# Fitting a nanobody to an MmcQ-like protein

The chosen site on this MmcQ-like protein posed a problem of mixed chemistry. Aromatic rings and methionines lay near lysine and arginine side chains, so a binder had to cover greasy surfaces while leaving charged groups with partners or access to water. The starting binder was a nanobody, a single antibody domain with three variable loops, CDR1, CDR2 and CDR3. All structures and outcomes here came from prediction rather than measurement, and real binding may differ.

Target sequence: MPDAEDVRRIALSLPDTTEKVAWSMPTFRVAGKMFATLPEDETSIAVRCPKEERDELALAEPEKFWIAGHEAQFAWVRVRLAALEDEGELRDILADSWRQAAPPRLLEAHPRLGLPPEEARSGRSPRP

Starting nanobody: QVQLVETGGGLVQAGGSLRLSCAASGSLSNILLMGWFRQAPGKEREFVATIYWSDGSTYYADSVKGRFTISRDNGKNMVYLQMHSLKPEDTAIYYCAAMLDRDDAAPTEFDYWGQGTQVTVSS

Co-folded model of the target and the binder:
Amino acid sequence: MPDAEDVRRIALSLPDTTEKVAWSMPTFRVAGKMFATLPEDETSIAVRCPKEERDELALAEPEKFWIAGHEAQFAWVRVRLAALEDEGELRDILADSWRQAAPPRLLEAHPRLGLPPEEARSGRSPRP
Amino acid sequence: QVQLVETGGGLVQAGGSLRLSCAASGSLSNILLMGWFRQAPGKEREFVATIYWSDGSTYYADSVKGRFTISRDNGKNMVYLQMHSLKPEDTAIYYCAAMLDRDDAAPTEFDYWGQGTQVTVSS
């Protein structure tokens, strides 16, 4: 199961990502813009997530996703590490958040990073 | 634009009380929340308390719960930090901060900061 060491390693593997301890917890930033935090108890992370999607995730999988009361006004979601299946799921969550914070130059340099698998987005004409 | 000016800092004995004030001016219609932060010498700036501008809801760091109270005065655009039972470890520069109501706002990423006011708690 993913743990805090995995969070730090995977987050720092993303392009132009740095760690800064702020507010008594590690924060991860792409080109200075925060996209993830690792709270002090190291059992969860917080990542960027559009409010509508966040609300749907918290409703569908409350054991994995939730909204901290003081964070309800932000497009951010809490993710319980113990509920994640593997490092791949953790990587997808972190990369998706990274993409929401990354400046245009990094998005152009890494056009697929943080996007769903390619087959889900293929629009090629079907051959029955 | 938002400008923030803190007052009320000073020297106080352990166990004492102080009240910090933050005067906010400028374009205040788009404020999501305001807060107090502090920074002791050689340490990172840390969260103390926040208050949501719209409904007055408050949140505190565990280290100050039960001792500090954040409040606001809607009529004067003032935010206060009432501090009781002060300890030497509360010694720090205290900063007022404001966060704008923006789609890309992040928890703990405040847009405007005051210059800070020194609080020193002697043993």
């Amino acid at each position: 199961m993913p743990d805090a060491e995995d969070v730090r390693r995977i987050a720092l593997s993303l392009p132009d990502t740095t760690e800064k301890v702020a507010w008594s917890m590690p924060t991860f930033r792409v080109a200075g813009k925060m996209f993830a935090t690792l709270p002090e108890d190291e059992t969860s992370i917080a990542v960027r997530c559009p409010k509508e999607e966040r609300d749907e995730l918290a409703l569908a999988e409350p054991e994995k996703f939730w909204i901290a009361g003081h964070e309800a006004q932000f497009a951010w979601v809490r993710v319980r590490l113990a509920a994640l299946e593997d490092e791949g799921e953790l990587r997808d969550i972190l990369a998706d958040s990274w993409r929401q914070a990354a400046p245009p130059r990094l998005l152009e340099a890494h056009p697929r990073l943080g996007l769903p698998p390619e087959e889900a987005r293929s629009g090629r004409s079907p051959r029955p | 634009q938002v400008q923030l000016v803190e007052t009320g800092g000073g020297l106080v004995q352990a166990g004492g009380s102080l009240r910090l004030s933050c005067a906010a001016s400028g374009s205040l219609s788009n404020i999501l929340l305001m807060g107090w932060f502090r920074q002791a010498p050689g340490k990172e700036r840390e969260f103390v308390a926040t208050i949501y501008w719209s409904d007055g809801s408050t949140y505190y760091a565990d280290s100050v719960k039960g001792r500090f109270t954040i409040s606001r005065d809607n009529g004067k655009n003032m935010v206060y930090l009432q501090m009781h039972s002060l300890k030497p470890e509360d010694t720090a520069i205290y900063y007022c901060a404001a966060m704008l109501d923006r789609d890309d706002a992040a928890p703990t990423e405040f847009d405007y900061w005051g210059q800070g006011t020194q609080v020193t708690v002697s043993s």

Residues are numbered sequentially along each chain, not by an antibody convention. In the starting model, CDR3 reached the target's Trp23, Phe74 and Trp76 and formed salt bridges with its Arg29 and Lys33. CDR1 also touched Phe74, CDR2 lay against His70 and Gln73, and framework residues met Trp23.

Each mutant was built from, and compared with, the best design so far, called the reference. Replacements were always made in the nanobody.

## 1. Positions 106 and 108

The first mutant carried aspartate in place of Ala106 and asparagine in place of Thr108, both in CDR3. Ala106 had rested on the target's Trp76, while Thr108 had touched Trp23 and Met25 and hydrogen-bonded to Trp23 through its own backbone.

The calculation disfavored the pair, and the starting design remained the reference. No reliable binding arrangement emerged. Putting charged or polar groups against aromatic and methionine surfaces may have cost hydration with little in return, although either replacement could have been responsible.

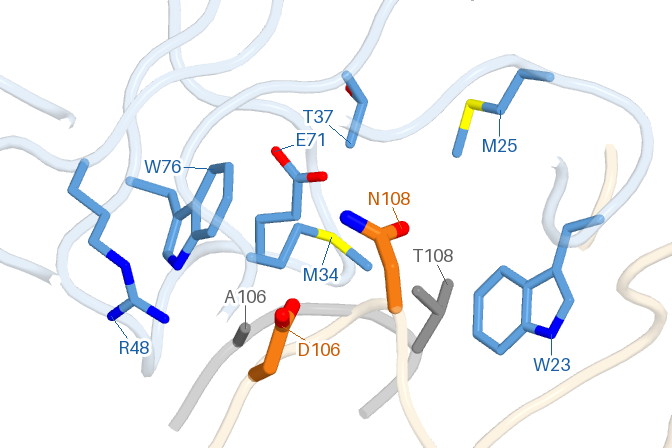
Aspartate in place of Ala106 and asparagine in place of Thr108 near target Trp23, Met25 and Trp76, with old side chains gray, new ones orange and target residues blue. Dashes in these pictures mark polar contacts in a single prediction; a bond that most other predictions lack is treated as absent in the text.

## 2. Positions 52 and 59

In CDR2, phenylalanine went in place of Tyr52 and glutamine in place of Tyr59. Tyr52 had hydrogen-bonded to the backbone of the target's His70 and leaned on Gln73; Tyr59 had lain against His70.

This mutant was neither favored nor disfavored, so the reference stood. Phe52, lacking a hydroxyl, lost the hydrogen bond but touched both Gln73 and Phe74. Gln59 stayed against His70 and hydrogen-bonded to it. The gains and losses may have roughly canceled.

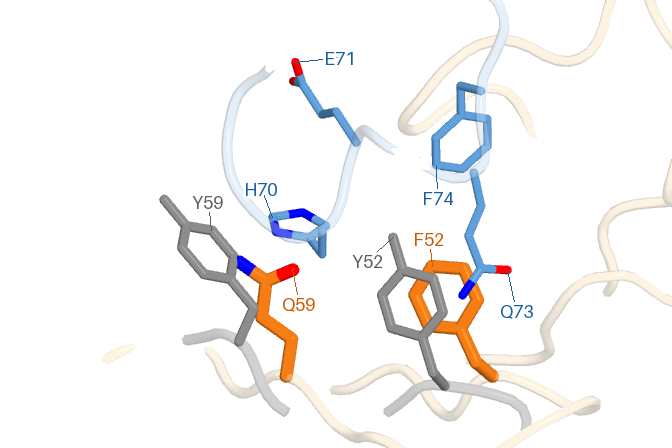
Phenylalanine in place of Tyr52 and glutamine in place of Tyr59, beside target His70, Gln73 and Phe74.

## 3. Position 104

Tryptophan was put in place of Asp104 in CDR3. The aspartate had formed a salt bridge with the target's Lys33, and its backbone had hydrogen-bonded to Arg48.

The replacement was disfavored and was dropped. The model could not place the nanobody with confidence, plausibly because a bulky ring suited this polar spot less well than a compact side chain able to accept hydrogen bonds.

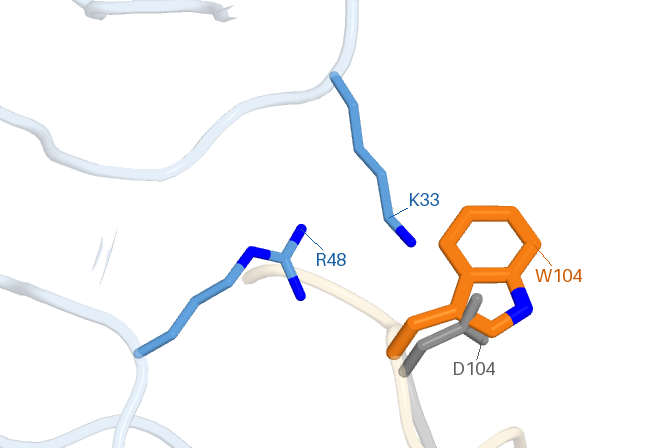
Tryptophan in place of Asp104, near target Lys33 and Arg48.

## 4. Positions 104 and 106

Next came phenylalanine in place of Asp104, the partner of target Lys33 and Arg48, with leucine in place of Ala106, which had touched target Trp76.

The calculation again preferred the reference. With the mutant's placement uncertain, its contacts could not be read. Phenylalanine offered no polar group to the basic residues, and leucine may have been too large for the alanine's space, but the two effects were not separated.

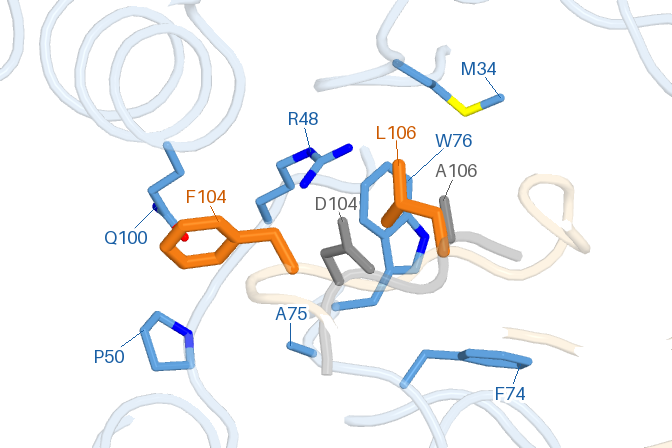
Phenylalanine in place of Asp104 and leucine in place of Ala106, with target Met34, Arg48, Phe74 and Trp76.

## 5. Positions 103 and 104

This mutant had tyrosine in place of Asp103 and leucine in place of Asp104. Asp103 had made no consistent contact with the target, whereas Asp104 had engaged Lys33 and Arg48.

It was disfavored, and neither replacement was kept. No dependable complex was predicted. A hydrophobic residue at 104 was once more a likely liability, though removing two negative charges near a basic patch could also have mattered.

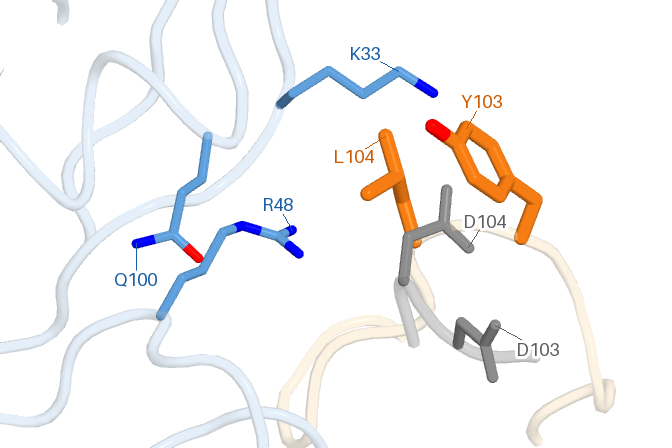
Tyrosine in place of Asp103 and leucine in place of Asp104, near target Lys33, Arg48 and Gln100.

## 6. Position 54

Alanine in place of Ser54 removed a hydroxyl from CDR2. The serine had had no lasting contact with the target.

The calculation favored this mutant, which became the reference. Ala54 made no lasting contact either, so the contacts did not explain the gain. An effect on loop shape was one possibility.

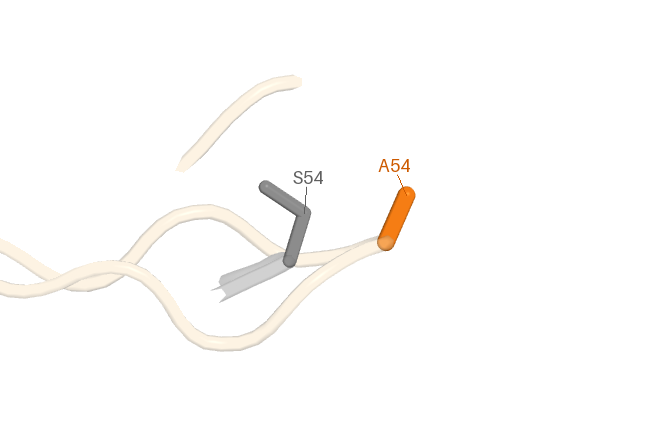
Alanine in place of Ser54, with no target residue close enough to be drawn.

## 7. Positions 59 and 104

Threonine in place of Tyr59 was combined with asparagine in place of Asp104. In the new reference, Tyr59 had covered the target's Gly69 and His70. Asp104 had lain against Lys33, keeping its salt bridge there and its backbone hydrogen bond to Arg48.

The combination was strongly disfavored and was discarded. It gave no trustworthy arrangement. Threonine may have been too short to reach His70 as tyrosine and glutamine had. Asparagine removed a charge while preserving size and polarity, and this mutant could not show whether that mattered.

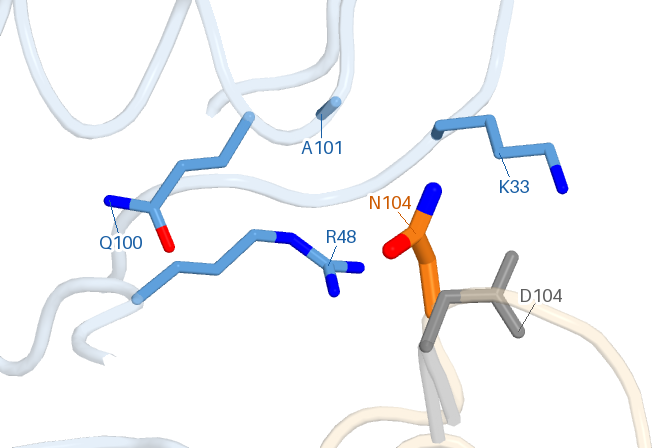
Asparagine in place of Asp104, near target Lys33, Arg48 and Gln100.

## 8. Positions 59 and 107

Here arginine stood in place of Tyr59, and serine in place of Pro107. The tyrosine had touched target Gly69 and His70, and the CDR3 proline had nestled against Glu71, Phe74 and Trp76.

By a wide margin the calculation disfavored this mutant, leaving the reference unchanged. Its position on the target was unresolved. Proline both stiffens a loop and presents a nonpolar ring to aromatic faces, so serine probably gave up shape and packing together. The new positive charge beside His70 may also have contributed.

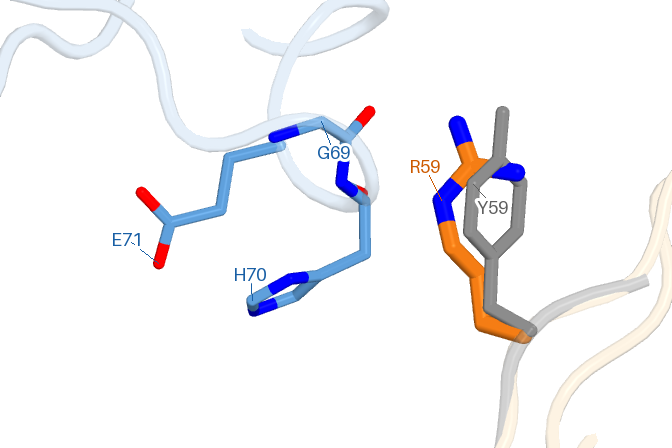
Arginine in place of Tyr59 near target Gly69, His70 and Glu71, with the mutant laid onto the reference's pose.

## 9. Positions 33 and 108

Alanine went in place of Leu33 in CDR1, and isoleucine in place of Thr108 in CDR3. Leu33 had only grazed the target's Phe74. Thr108 had rested on Trp23, hydrogen-bonding to it through both backbone and side chain.

The pair was favored and was carried forward as the reference, along with Ala54. Ala33 had no regular target contact, while Ile108 lay against Trp23, Met25 and Met34. Isoleucine keeps threonine's branched shape but is wholly nonpolar, which plausibly suited this greasy patch.

The nanobody also shifted. Its framework now met Trp23 with Phe47 instead of Arg45 and Trp113, and its Tyr52 left Gln73 to pack against His70 and Phe74. With two replacements and a new pose, the gain could not be assigned to isoleucine alone.

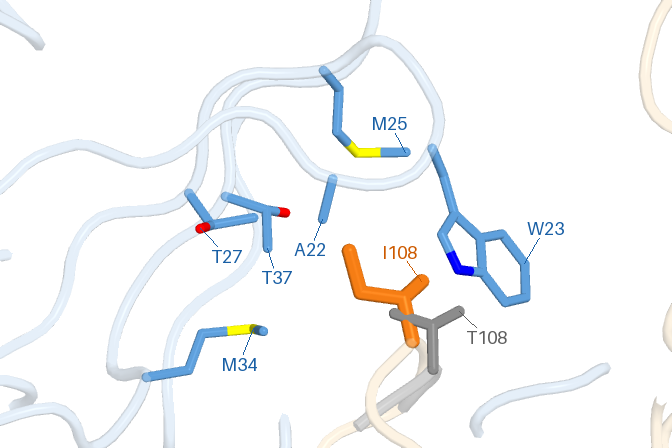
Isoleucine in place of Thr108, among target Trp23, Met25 and Met34.

## 10. Positions 50 and 107

The next mutant had tyrosine in place of Thr50 in CDR2 and tryptophan in place of Pro107. Thr50 had touched the target's Trp23, and Pro107 had still sat against Glu71, Phe74 and Trp76.

These replacements were heavily disfavored, and both were abandoned. The prediction settled on no convincing complex. Large rings may have crowded spaces that small residues already filled, and losing proline could again have altered the loop.

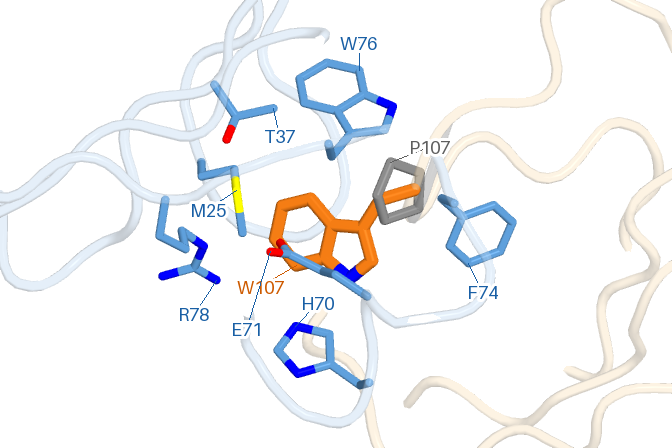
Tryptophan in place of Pro107, near target Glu71, Phe74 and Trp76.

## 11. Positions 52 and 55

Tryptophan in place of Tyr52 came with valine in place of Asp55, both in CDR2. Tyr52 had contacted the target's His70 and Phe74. Asp55 had lain against Gly69 and His70 and hydrogen-bonded to the His70 backbone.

The calculation strongly disfavored the mutant, so the reference was retained. No firm placement was found. Valine's side chain could not supply a hydrogen bond, and tryptophan may have been too wide for the tyrosine's position; either could have unsettled this edge of the interface.

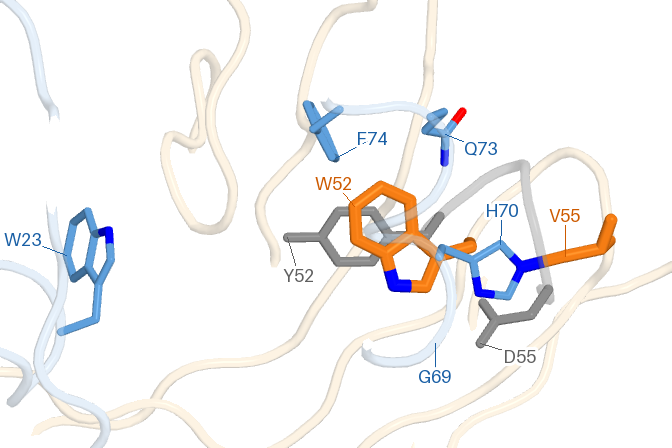
Tryptophan in place of Tyr52 and valine in place of Asp55, near target Gly69, His70 and Phe74.

## 12. Positions 106 and 110

Isoleucine was introduced in place of both Ala106 and Phe110 in CDR3. The alanine had touched target Met34 and Trp76, and the phenylalanine had met Trp23.

This mutant, too, was strongly disfavored and set aside, with no credible arrangement to inspect. Aspartate, leucine and isoleucine at 106 had now all appeared in disfavored mutants, suggesting limited room, although each had come with another replacement. Here the loss of an aromatic partner for Trp23 was an equally reasonable explanation.

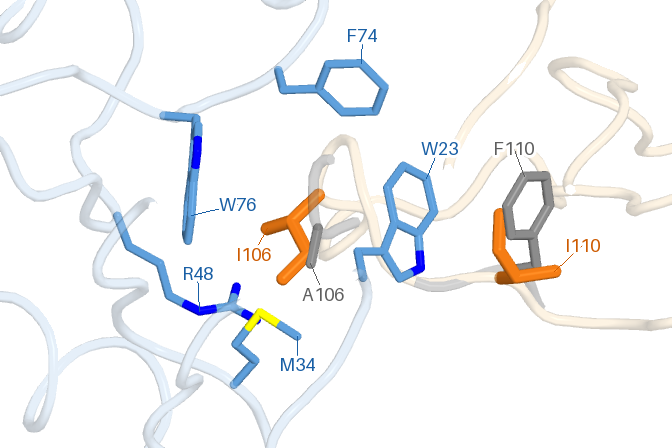
Isoleucine in place of both Ala106 and Phe110, with target Trp23, Met34 and Trp76.

## 13. Position 99

Asparagine was placed at the start of CDR3, in place of Met99, which had rested against the target's Phe74.

This single replacement was enough for the calculation to disfavor the mutant strongly, and methionine stayed. The model lost any clear placement of the nanobody. A short polar amide was probably a poor substitute for a hydrophobic side chain against the phenyl ring.

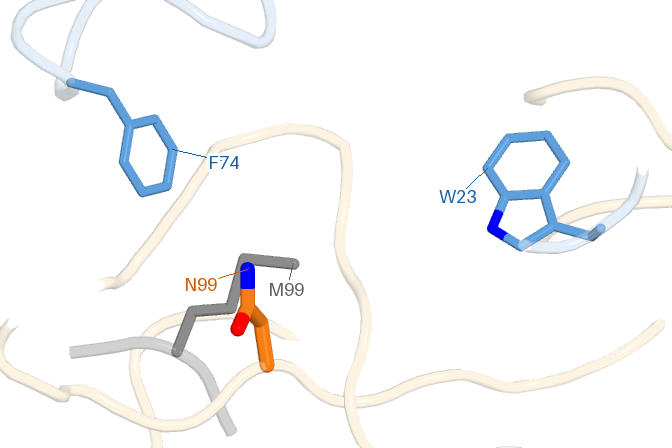
Asparagine in place of Met99, near target Trp23 and Phe74.

## 14. Positions 52 and 103

Phenylalanine in place of Tyr52 was tried again, now with glutamate in place of Asp103. Tyr52 had touched target His70 and Phe74, while Asp103 had only brushed Arg48.

The mutant was disfavored and was not kept. Phe52 touched Gln73 and Phe74 but not His70, and Glu103 found no stable partner. Nearby, the nanobody's Ala54 lost contact with Gln73, and its Asp55 lost both packing and a hydrogen bond with His70.

The tyrosine hydroxyl may have helped seat CDR2 in this pose. The neutral result in mutant 2 had involved a different reference and an accompanying Gln59, and here a contribution from Glu103 could not be excluded.

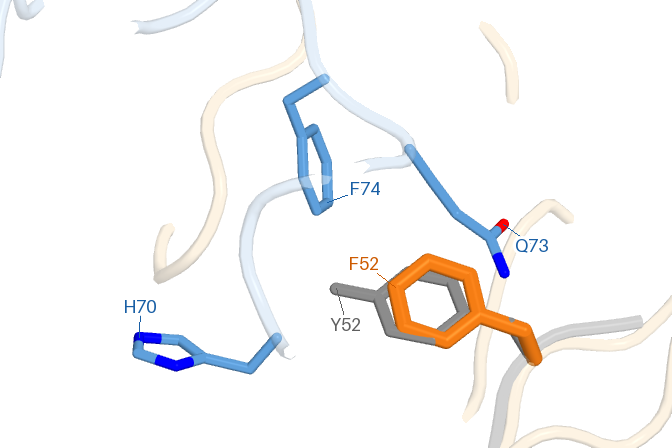
Phenylalanine in place of Tyr52 near target His70, Gln73 and Phe74, with the reference nanobody laid onto the mutant's pose.

## 15. Positions 99 and 104

Isoleucine in place of Met99 was paired with asparagine in place of Asp104. Met99 had touched the target's Phe74. Asp104 had lain against Lys33 in a salt bridge and hydrogen-bonded through its backbone to Arg48.

The calculation favored this mutant, making it the reference. Ile99 preserved the hydrophobic contact with Phe74. Asn104 gave up the salt bridge but kept the backbone bond, and added hydrogen bonds to Arg48 and the backbone of target Gln100. The nanobody's Asp103 backbone gained a hydrogen bond to Lys33, and its Glu109 gained one to the Met34 backbone, while its Ala105 lost a backbone bond to Trp76.

An amide can both donate and accept hydrogen bonds, which may have compensated for the missing charge, though neither replacement was tested alone. Asparagine had also appeared in the strongly disfavored mutant 7, so that result probably reflected Thr59 or the earlier reference.

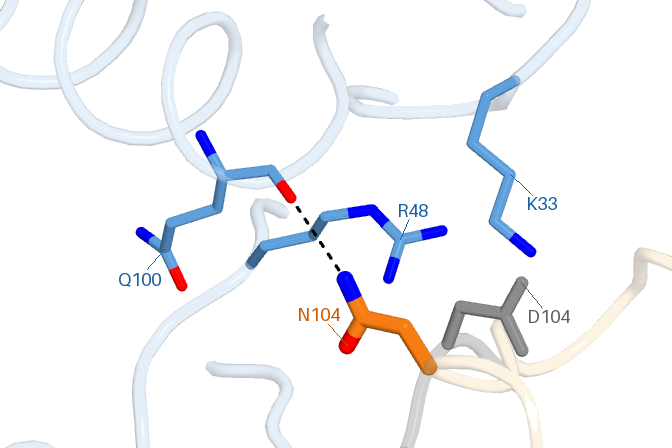
Asparagine in place of Asp104, with target Lys33, Arg48 and Gln100.

## What the target wanted

Mutant 15 was the best design overall, carrying Ala33, Ala54, Ile99, Asn104 and Ile108. The calculation favored it greatly over the start, although its predicted interface was only moderately confident.

Final nanobody: QVQLVETGGGLVQAGGSLRLSCAASGSLSNILAMGWFRQAPGKEREFVATIYWADGSTYYADSVKGRFTISRDNGKNMVYLQMHSLKPEDTAIYYCAAILDRDNAAPIEFDYWGQGTQVTVSS

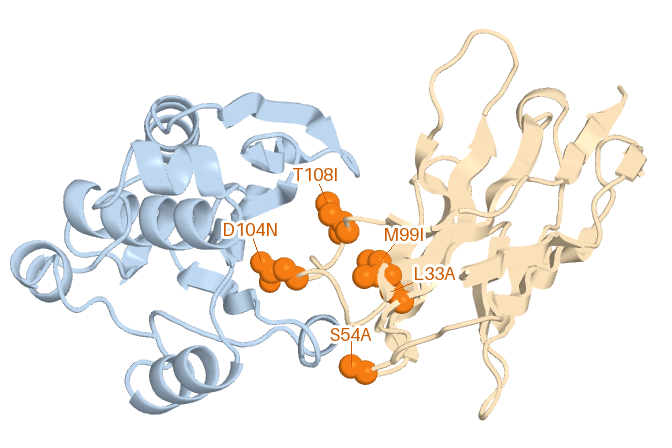
The final complex, with the target pale blue, the nanobody pale orange and the side chains that differ from the start as orange spheres.

The predictions favored a closely fitted, nonpolar CDR3 core: a hydrophobic residue at 99 against the target's Phe74, alanine at 106 against Met34 and Trp76, proline at 107 against Glu71, Phe74 and Trp76, and isoleucine at 108 against Trp23, Met25 and Met34. The nanobody's Phe47, Thr50 and Phe110 added further cover for Trp23.

Around that core, they favored hydrogen-bonding groups. Position 104 suited a compact polar residue, with no strict need for charge, and Glu109 formed the final model's salt bridges to target Lys33 and Arg48. In CDR2, the favored design kept Tyr52, Asp55 and Tyr59 around the target's His70, though glutamine at 59 had been tolerated in one pairing.

The predictions argued most directly against asparagine at 99 and bulky hydrophobic residues at 104. Less certainly, because the evidence came from paired replacements, they argued against enlarging Thr50 or Ala106, replacing Pro107 or Phe110, putting asparagine at 108, and disturbing the CDR2 contacts with His70.